Reading a minibinder interface on phosphoserine phosphatase

The surface of phosphoserine phosphatase that this binder covers is built from helices and neighbouring loops, with nonpolar side chains set among charged ones. The binder, a 74-residue miniprotein, meets it mainly through its second helix. Every structure and binding outcome here is a computational estimate, and none has been measured.

Target sequence: MTGSQHPGTGLPGTTLPTRPANSAPPRTTTLPALVVMDVDSTLIENEVIELVADYAGVTAEVARVTEQAMRGELDFEGSLRARVALLEGVTLEQVGEVRRRITVSHGARELIDGVQAAGGRVCAVSGGFHEVLDPLAADLGLDNWRANRFEAVDGVLTGRVSGPIVGREAKRDTLLQWAREYGIDPRATVAIGDGANDLGMMEVAGLSVAFCAKPIVRERASVSITERDLSRVLPLLGLRG

Starting binder: QEEFDFDFDFDSEELKEFVEEFKEYIEEAMEEGGGDDEDAIEKLEFFAELAIDELEKKGLEDEAEEVIEAVRAM

A model of the two together, with the target as the first chain:
């Protein structure tokens, strides 16, 4: 068996942190991998709900929701619901306008293509919204994706979320469900994210990647990537990048 | 403590006071057995992430590091 090495050691723009206390060198099997990534600030550069709020002119109101959350008055789900409530009256056409402001993270197509060419799967799980994610995921050729949904009547947002909120536990459970459905050993799964709500799926994945991530996440993940280039995940899987 | 007032408008001085109160809150939660409560830890990590983001936006990097260290000790 030839040794598995990560090319590009010491190259500019690649900074591996001092390993977390519980890390081993990142290693998934050469068997087909399941990559599950967050969307906002990971697959894309943007936070979708903030783009919609900015478009709708309710940035000040969003700031007040943030203040409530900082005081401990709202948890993650409560904060999300409060922000969505501010979007009552926004049309699905206007949500479509916001989709055009989205920037896909550099290296995303290379990651997706490289994993799929090796027989793997690339999926996304998001605290964002299907109304924005669906066309993006289809264009990128993702194998599966899950997000929240806006409630809308006659093409107009009601200010409510339809169905259960995709939070930390839901992301973890979705990763495990997809691994089971695809017949992929959990040890061959890869979780990529940037925020605390990704920590659940990172704890159960075979490899966790903090991507341009918040400090709390960088300290908990197996590997941290600080340059916004998703193709840097490929060498971690023993693929070209 | 009725004197304790979180009437924040995100003034930098008020954010510094928030950091001190947040650190005390974490310490109290951990002493009361919060270290074994996954839901409590999740909520504290969510609050800390928001606080760190706001502190960094205001250029209060030392205070953001204090919050990071408090969460690490959890």
């Amino acid at each position: 068996m030839t040794g598995s090495q990560h090319p590009g050691t010491g190259l500019p723009g690649t900074t591996l942190p001092t390993r977390p206390a519980n890390s081993a060198p990142p290693r998934t099997t050469t068997l087909p991998a399941l990559v599950v990534m967050d969307v906002d600030s990971t697959l894309i550069e943007n936070e979708v709900i903030e783009l919609v709020a900015d478009y709708a002119g309710v940035t000040a109101e969003v700031a007040r929701v943030t203040e409530q959350a900082m005081r401990g008055e709202l948890d993650f789900e409560g904060s999300l619901r409060a922000r969505v409530a501010l979007l009552e009256g926004v049309t699905l056409e206007q949500v479509g306008e916001v989709r055009r402001r989205i920037t896909v993270s550099h290296g995303a197509r290379e990651l997706i293509d490289g994993v799929q060419a090796a027989g793997g799967r690339v999926c996304a799980v998001s605290g964002g919204f299907h109304e924005v994610l669906d066309p993006l995921a289809a264009d990128l050729g993702l194998d599966n994706w899950r997000a929240n949904r806006f409630e809308a009547v006659d093409g107009v947002l009601t200010g409510r979320v339809s169905g259960p909120i995709v939070g930390r536990e839901a992301k973890r459970d979705t990763l495990l469900q997809w691994a089971r459905e695809y017949g992929i050993d959990p040890r061959a799964t890869v979780a990529i994210g940037d925020g605390a709500n990704d920590l659940g799926m990172m704890e159960v994945a075979g490899l966790s990647v903090a991507f341009c991530a918040k400090p709390i996440v960088r300290e908990r993940a197996s590997v941290s990537i600080t340059e916004r280039d998703l193709s840097r995940v490929l060498p971690l899987l023993g693929l070209r990048g | 403590q009725e004197e304790f007032d979180f009437d924040f408008d995100f003034d930098s001085e008020e954010l510094k006071e928030f950091v001190e109160e947040f650190k005390e809150y974490i310490e109290e939660a951990m002493e009361e057995g919060g270290g074994d409560d996954e839901d409590a830890i999740e909520k504290l990590e969510f609050f800390a992430e928001l606080a760190i983001d706001e502190l960094e936006k205001k250029g209060l990097e030392d205070e953001a590091e204090e919050v990071i260290e408090a969460v690490r000790a959890m």

Each candidate makes substitutions in the template, the best binder so far, and is compared with it.

The first candidate carries L15->I and F18->M in the binder's first helix, where L15 grazes target M70 and F18 rests against it. Does the pair raise, lower or preserve predicted binding?

Result: It roughly preserves it, and the template stays. Both new residues meet M70 much as before, and binder F10 adds a contact with target R71. These nonpolar exchanges probably change little that the target senses.

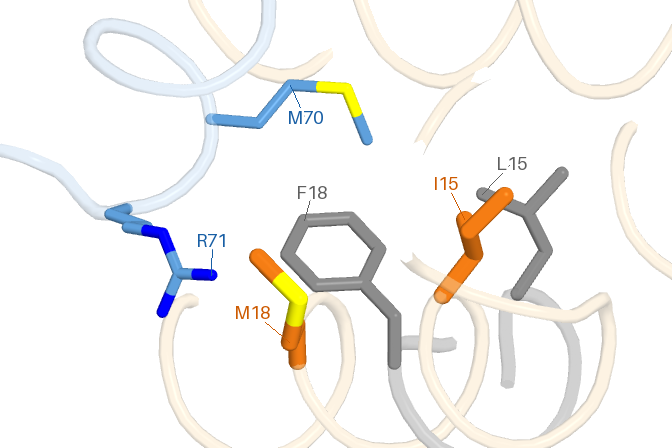
F18->M and L15->I near target M70 and R71, with old side chains gray, new ones orange and target residues blue. Dashes in these pictures mark polar contacts in a single prediction; the text follows the consensus of the predictions, so the two can differ.

Next come F6->Y, E49->Q and D53->T. Binder F6 brushes target R71. E49 lies against target G195, A196 and K214, hydrogen-bonding to the A196 backbone, and D53 forms a salt bridge with K214. Is predicted binding diminished?

Result: Yes, diminished, and the candidate cannot be placed reliably on the target. Removing two negative charges beside a lysine is a plausible cause, though the three substitutions cannot be separated.

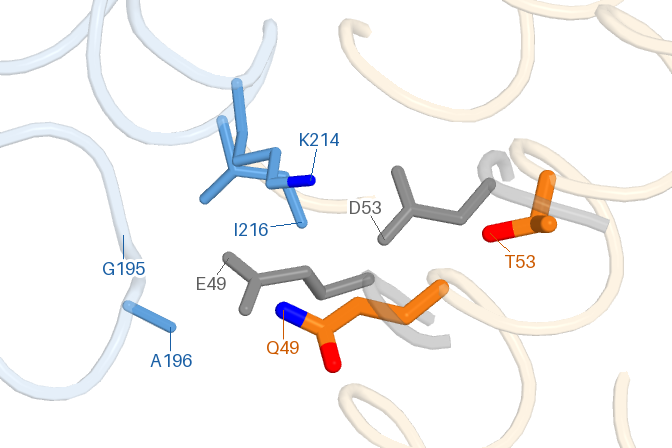
E49->Q and D53->T, laid onto the earlier pose, with target G195, A196, K214 and I216.

Binder F8, in the N-terminal loop, only skims target E67, while E54 in the second helix leans on target M70. Is a candidate with F8->Q and E54->L predicted to be a stronger binder?

Result: No, a weaker one, with an uncertain binding position. The loop may miss a nonpolar side chain, or leucine may suit position 54 poorly; the contacts do not say which.

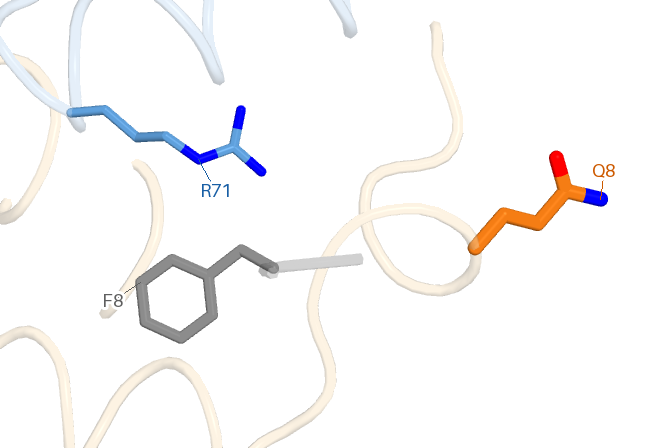
F8->Q, laid onto the earlier pose, with target R71.

D53->R changes only the binder aspartate that pairs with target K214. Does it raise, lower or preserve predicted binding?

Result: It lowers it, and no dependable pose emerges. Arginine puts a positive charge where a negative one faced the lysine, so attraction probably gives way to repulsion.

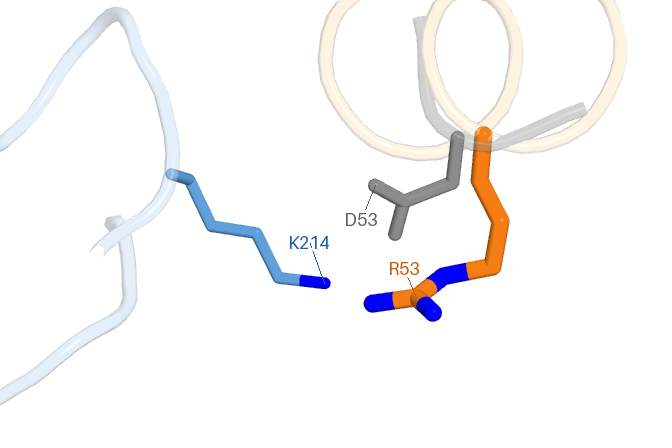
D53->R, laid onto the earlier pose, with target K214.

Binder F46 nestles against target A69, D75 and F76. Is predicted binding diminished by F46->L alone?

Result: Yes, diminished, and the modelled placement becomes unreliable. Leucine is still hydrophobic, which suggests that this spot also needs the size and flat face of the phenyl ring.

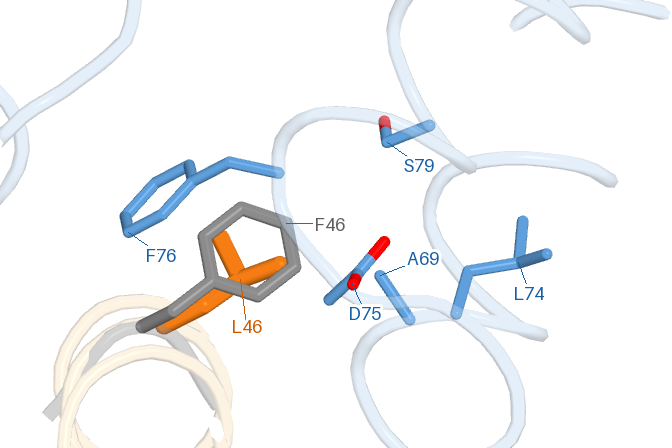
F46->L with target A69, L74, D75, F76 and S79.

Now take A48->E with E49->Q. Binder A48 is just within reach of target I216, and E49 holds its hydrogen bond to the target A196 backbone. Is this candidate expected to bind more strongly?

Result: No, more weakly, again without a trustworthy pose. An acid at 48 evidently does not make up for the one removed at 49, and it may sit badly beside isoleucine. Both candidates with E49->Q have fared worse, but neither tests it alone.

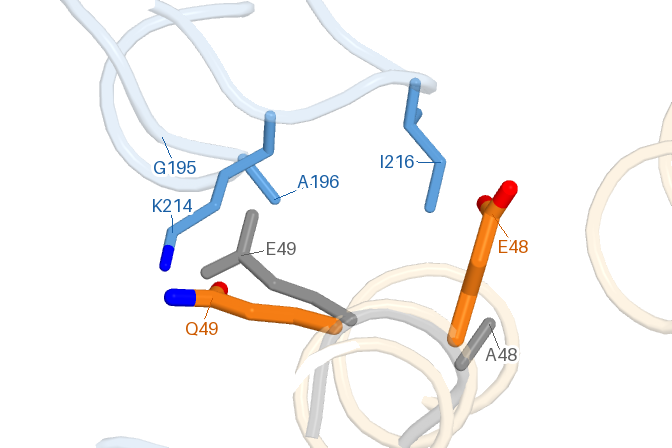
E49->Q and A48->E, laid onto the earlier pose, with target G195, A196, K214 and I216.

Binder K43 lies against target D75. Does K43->N raise, lower or preserve predicted binding?

Result: It raises it, and this candidate becomes the template. N43 keeps the D75 contact and hydrogen-bonds to the target F76 backbone. The pose also shifts: binder F4 reaches target E50 and T59, and F6 reaches target A63, while F18 leaves target M70. The gain may come from the short amide's new bond, the resettled loop or both.

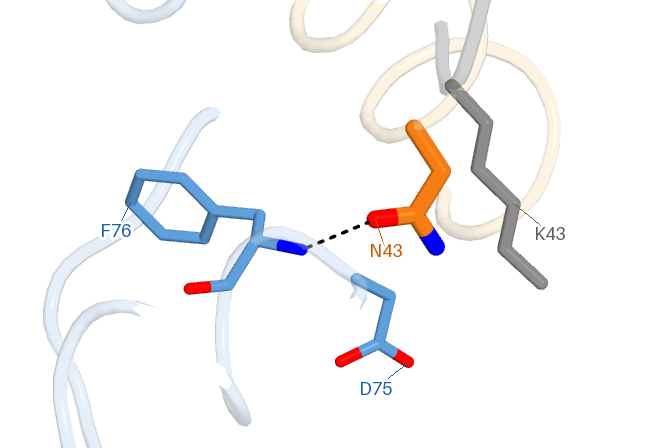
K43->N with target D75 and F76.

The next candidate combines E42->H, F47->Q and N43->K, which restores the lysine. Binder E42 touches target F76 and R168 and bonds to the R168 backbone. N43 bonds to the target F76 backbone, and F47 covers target A69, G72, L74 and D75. Is predicted binding diminished?

Result: No; it is enhanced, and all three pass into the template. H42 hydrogen-bonds to target R168 and E169, Q47 bonds to the target M70 backbone, and K43 keeps the D75 contact without the F76 bond. Binder F18 regains target M70, while F4 loses target E50 and T59. The new polar contacts may explain the gain, though no single substitution can take credit. Asparagine at 43 is not essential in this setting.

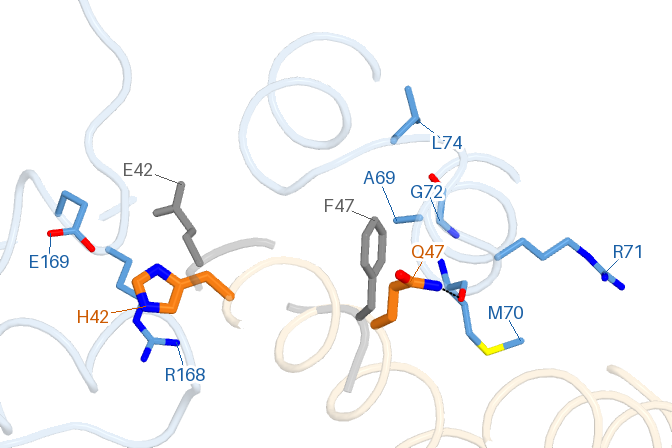
F47->Q and E42->H with target A69, M70, G72, R168 and E169.

Binder F46 now contacts target A69, D75, F76 and S79, and I52 sits against target P215 and I216. Do F46->H and I52->L make a stronger binder in the model?

Result: No, a far weaker one. L52 keeps both partners, but H46 holds only F76, and new contacts from binder K43 and Q47 do not compensate. The smaller, more polar ring is the likelier cause, in keeping with F46->L, although I52->L may contribute.

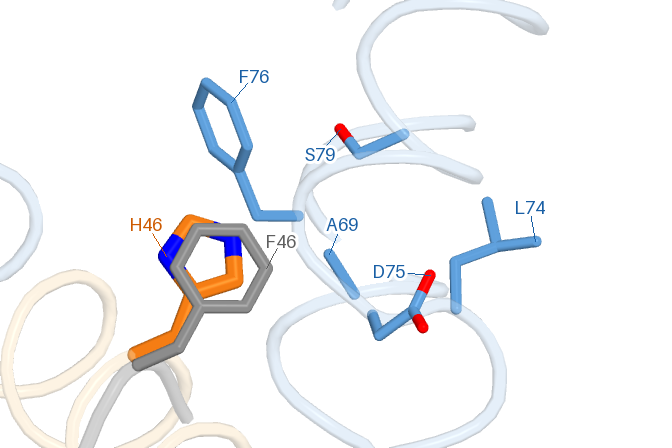
F46->H with target A69, L74, D75, F76 and S79.

In the template, binder F8 rests on target E67 and A51 on target M70. Does combining F8->L with A51->I raise, lower or preserve predicted binding?

Result: It raises it, giving a new template. L8 settles against target A63 and T66, and I51 stays on M70. Nearby, binder F4 meets target L51, and F6 meets target E50 and T59. Leucine may let the loop lie closer along the target helix, and isoleucine offers methionine more nonpolar surface; either could matter.

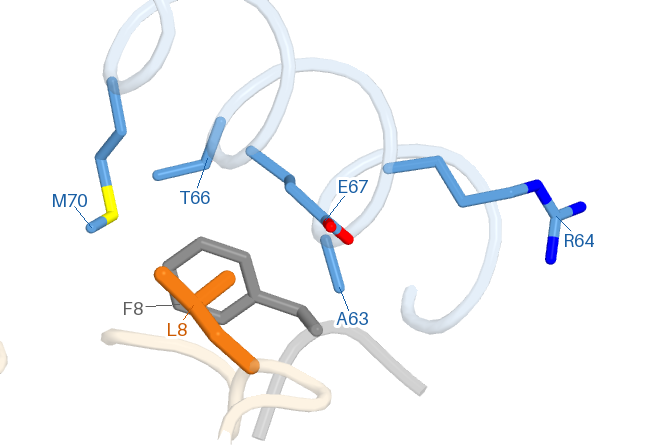
F8->L with target A63, R64, T66, E67 and M70.

Consider F6->L with F46->R. Binder F6 spans target E50, T59 and V62, and F46 lies against target A69, D75 and F76. Is predicted binding diminished?

Result: Yes, diminished. L6 touches target V62 and A63, while R46 makes only glancing contact with target F76, A196 and N197. A flexible, charged side chain seems a poor stand-in for the phenyl ring, even with D75 nearby, though the smaller residue at 6 may share the blame.

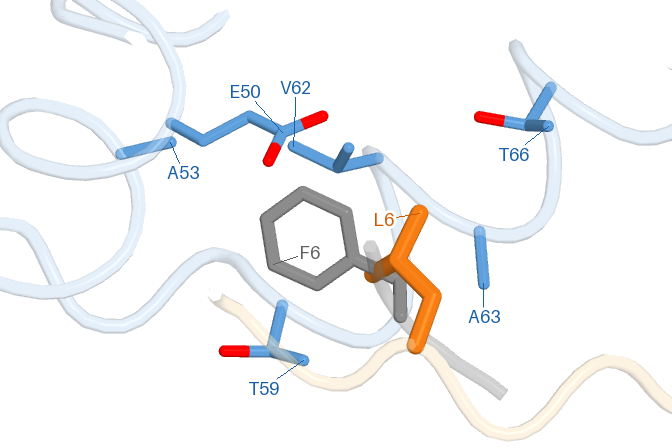
F6->L with target E50, T59, V62 and A63.

Binder D5, in the loop, has no lasting contact with the target. Is the D5->S candidate predicted to bind more strongly?

Result: No, about as well, so the template keeps D5. Serine finds no steady partner either, which probably explains the indifference.

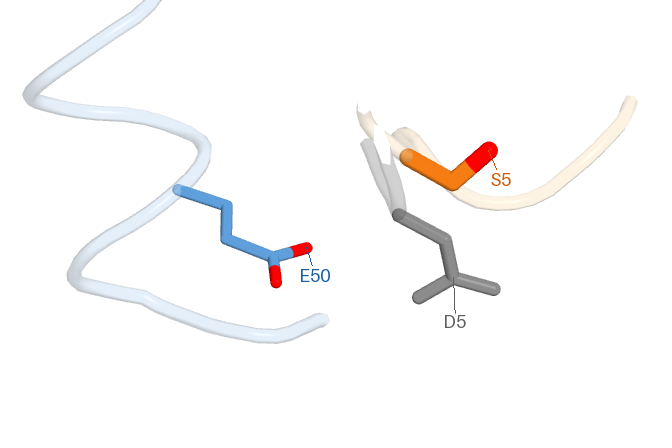
D5->S with target E50.

The following pair is Q1->S and F18->V. Binder Q1 makes no consistent target contact, while F18 lies against target M70 and R71. Does the pair raise, lower or preserve predicted binding?

Result: It raises it, and both are carried forward. S1 lightly touches target S41 and E45, V18 only grazes M70, and binder F46 regains target S79. These small changes do not clearly explain the gain, but position 18 seems not to need a ring.

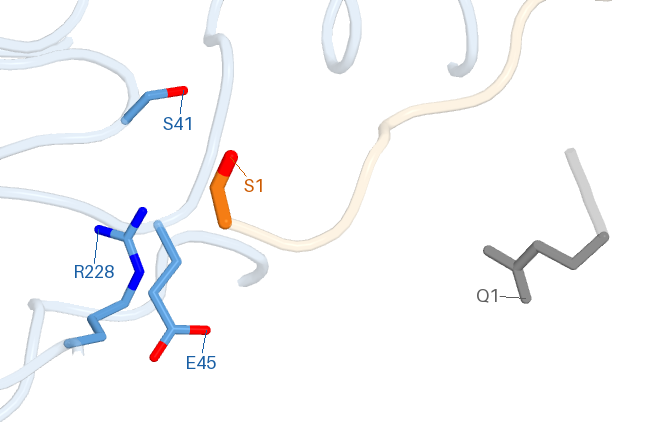
Q1->S, with the old binder laid onto the new pose, near target S41, E45 and R228.

Binder F10 covers target E67, M70 and R71, while Q47 contacts target M70 and G72 and bonds to the M70 backbone. Is predicted binding diminished by F10->L with Q47->G?

Result: Yes, diminished. L10 loses R71, and G47 gives up the hydrogen bond, merely brushing target A69 and M70. Other contacts rearrange, with binder E54 leaving M70. Thinner coverage around the methionine is a likely reason, and glycine may also loosen the helix.

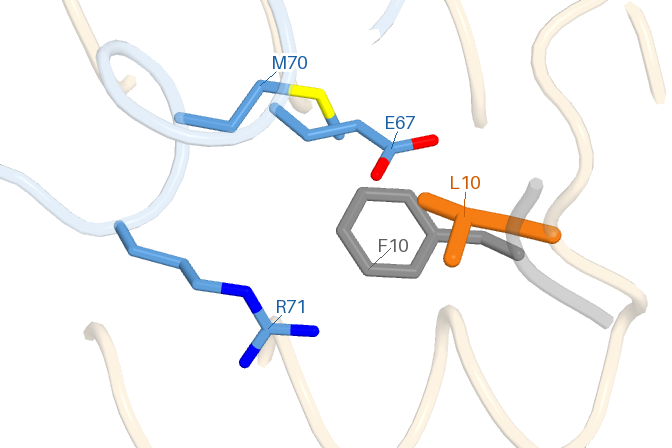
F10->L with target E67, M70 and R71.

Binder L15 sits at the fringe of target M70, and E54 lies against it. Is a candidate with L15->F and E54->D predicted to be a stronger binder?

Result: No, a far weaker one. Both new residues contact M70, and binder E14 gains a salt bridge with target R71, but F6 loses target E50 and L8 loses target T66. The bulky ring may displace the loop, or aspartate may weaken the helix; the contacts alone do not account for so large a drop.

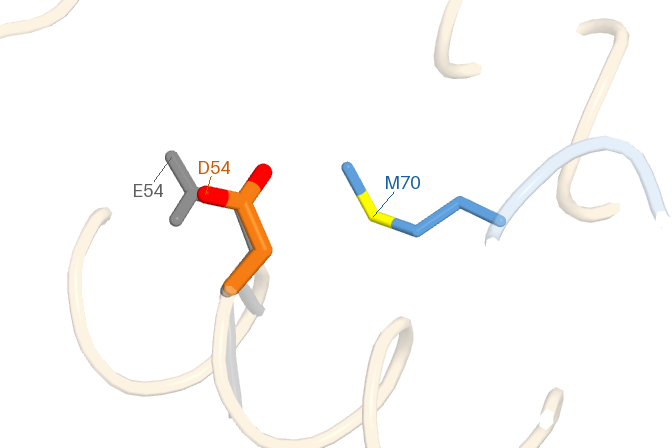
E54->D with target M70.

The best design is the template formed by Q1->S and F18->V. It also carries F8->L, E42->H, F47->Q and A51->I, with lysine back at 43. It is predicted to bind far better than the starting binder, and its interface is modelled with confidence.

Final binder: SEEFDFDLDFDSEELKEVVEEFKEYIEEAMEEGGGDDEDAIHKLEFQAELIIDELEKKGLEDEAEEVIEAVRAM

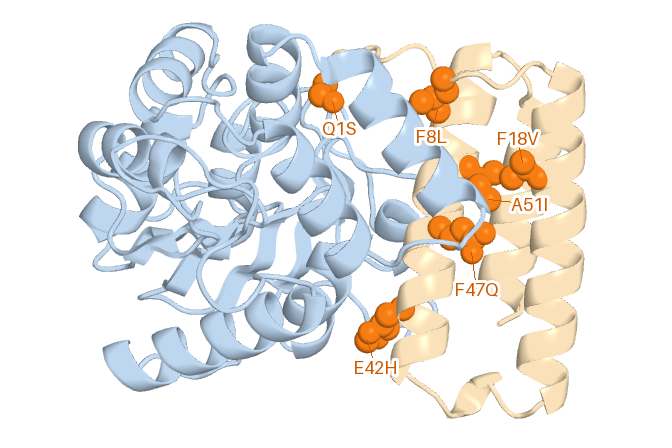
The final complex, with the target pale blue, the binder pale orange and side chains that differ from the start as orange spheres.

What does this target want? The predictions favor phenylalanine at binder position 46, against target A69, D75, F76 and S79, and an acid at 53 facing target K214. Single substitutions support both. They also favor keeping binder E49 by the target A196 backbone, on less direct evidence. Binder E45 pairs with target R168 and R220, and R72 with target E219, though neither was varied.

Around target M70, the favored arrangement is nonpolar cover from binder F10, L50 and I51, with E54 alongside and Q47 bonding to the backbone. Binder F4, F6 and L8 extend the nonpolar contact across target E50 to E67. H42 offers a hydrogen bond to target R168, while I52, I68 and V71 cover target P215 and I216. Binder positions 5 and 18 appear tolerant.

The predictions argue against leucine, histidine or arginine at binder position 46 and against a positive charge at 53. Glutamine at 49, glycine at 47, phenylalanine at 15 and replacements for E54 also deserve caution, though each was seen only alongside other substitutions.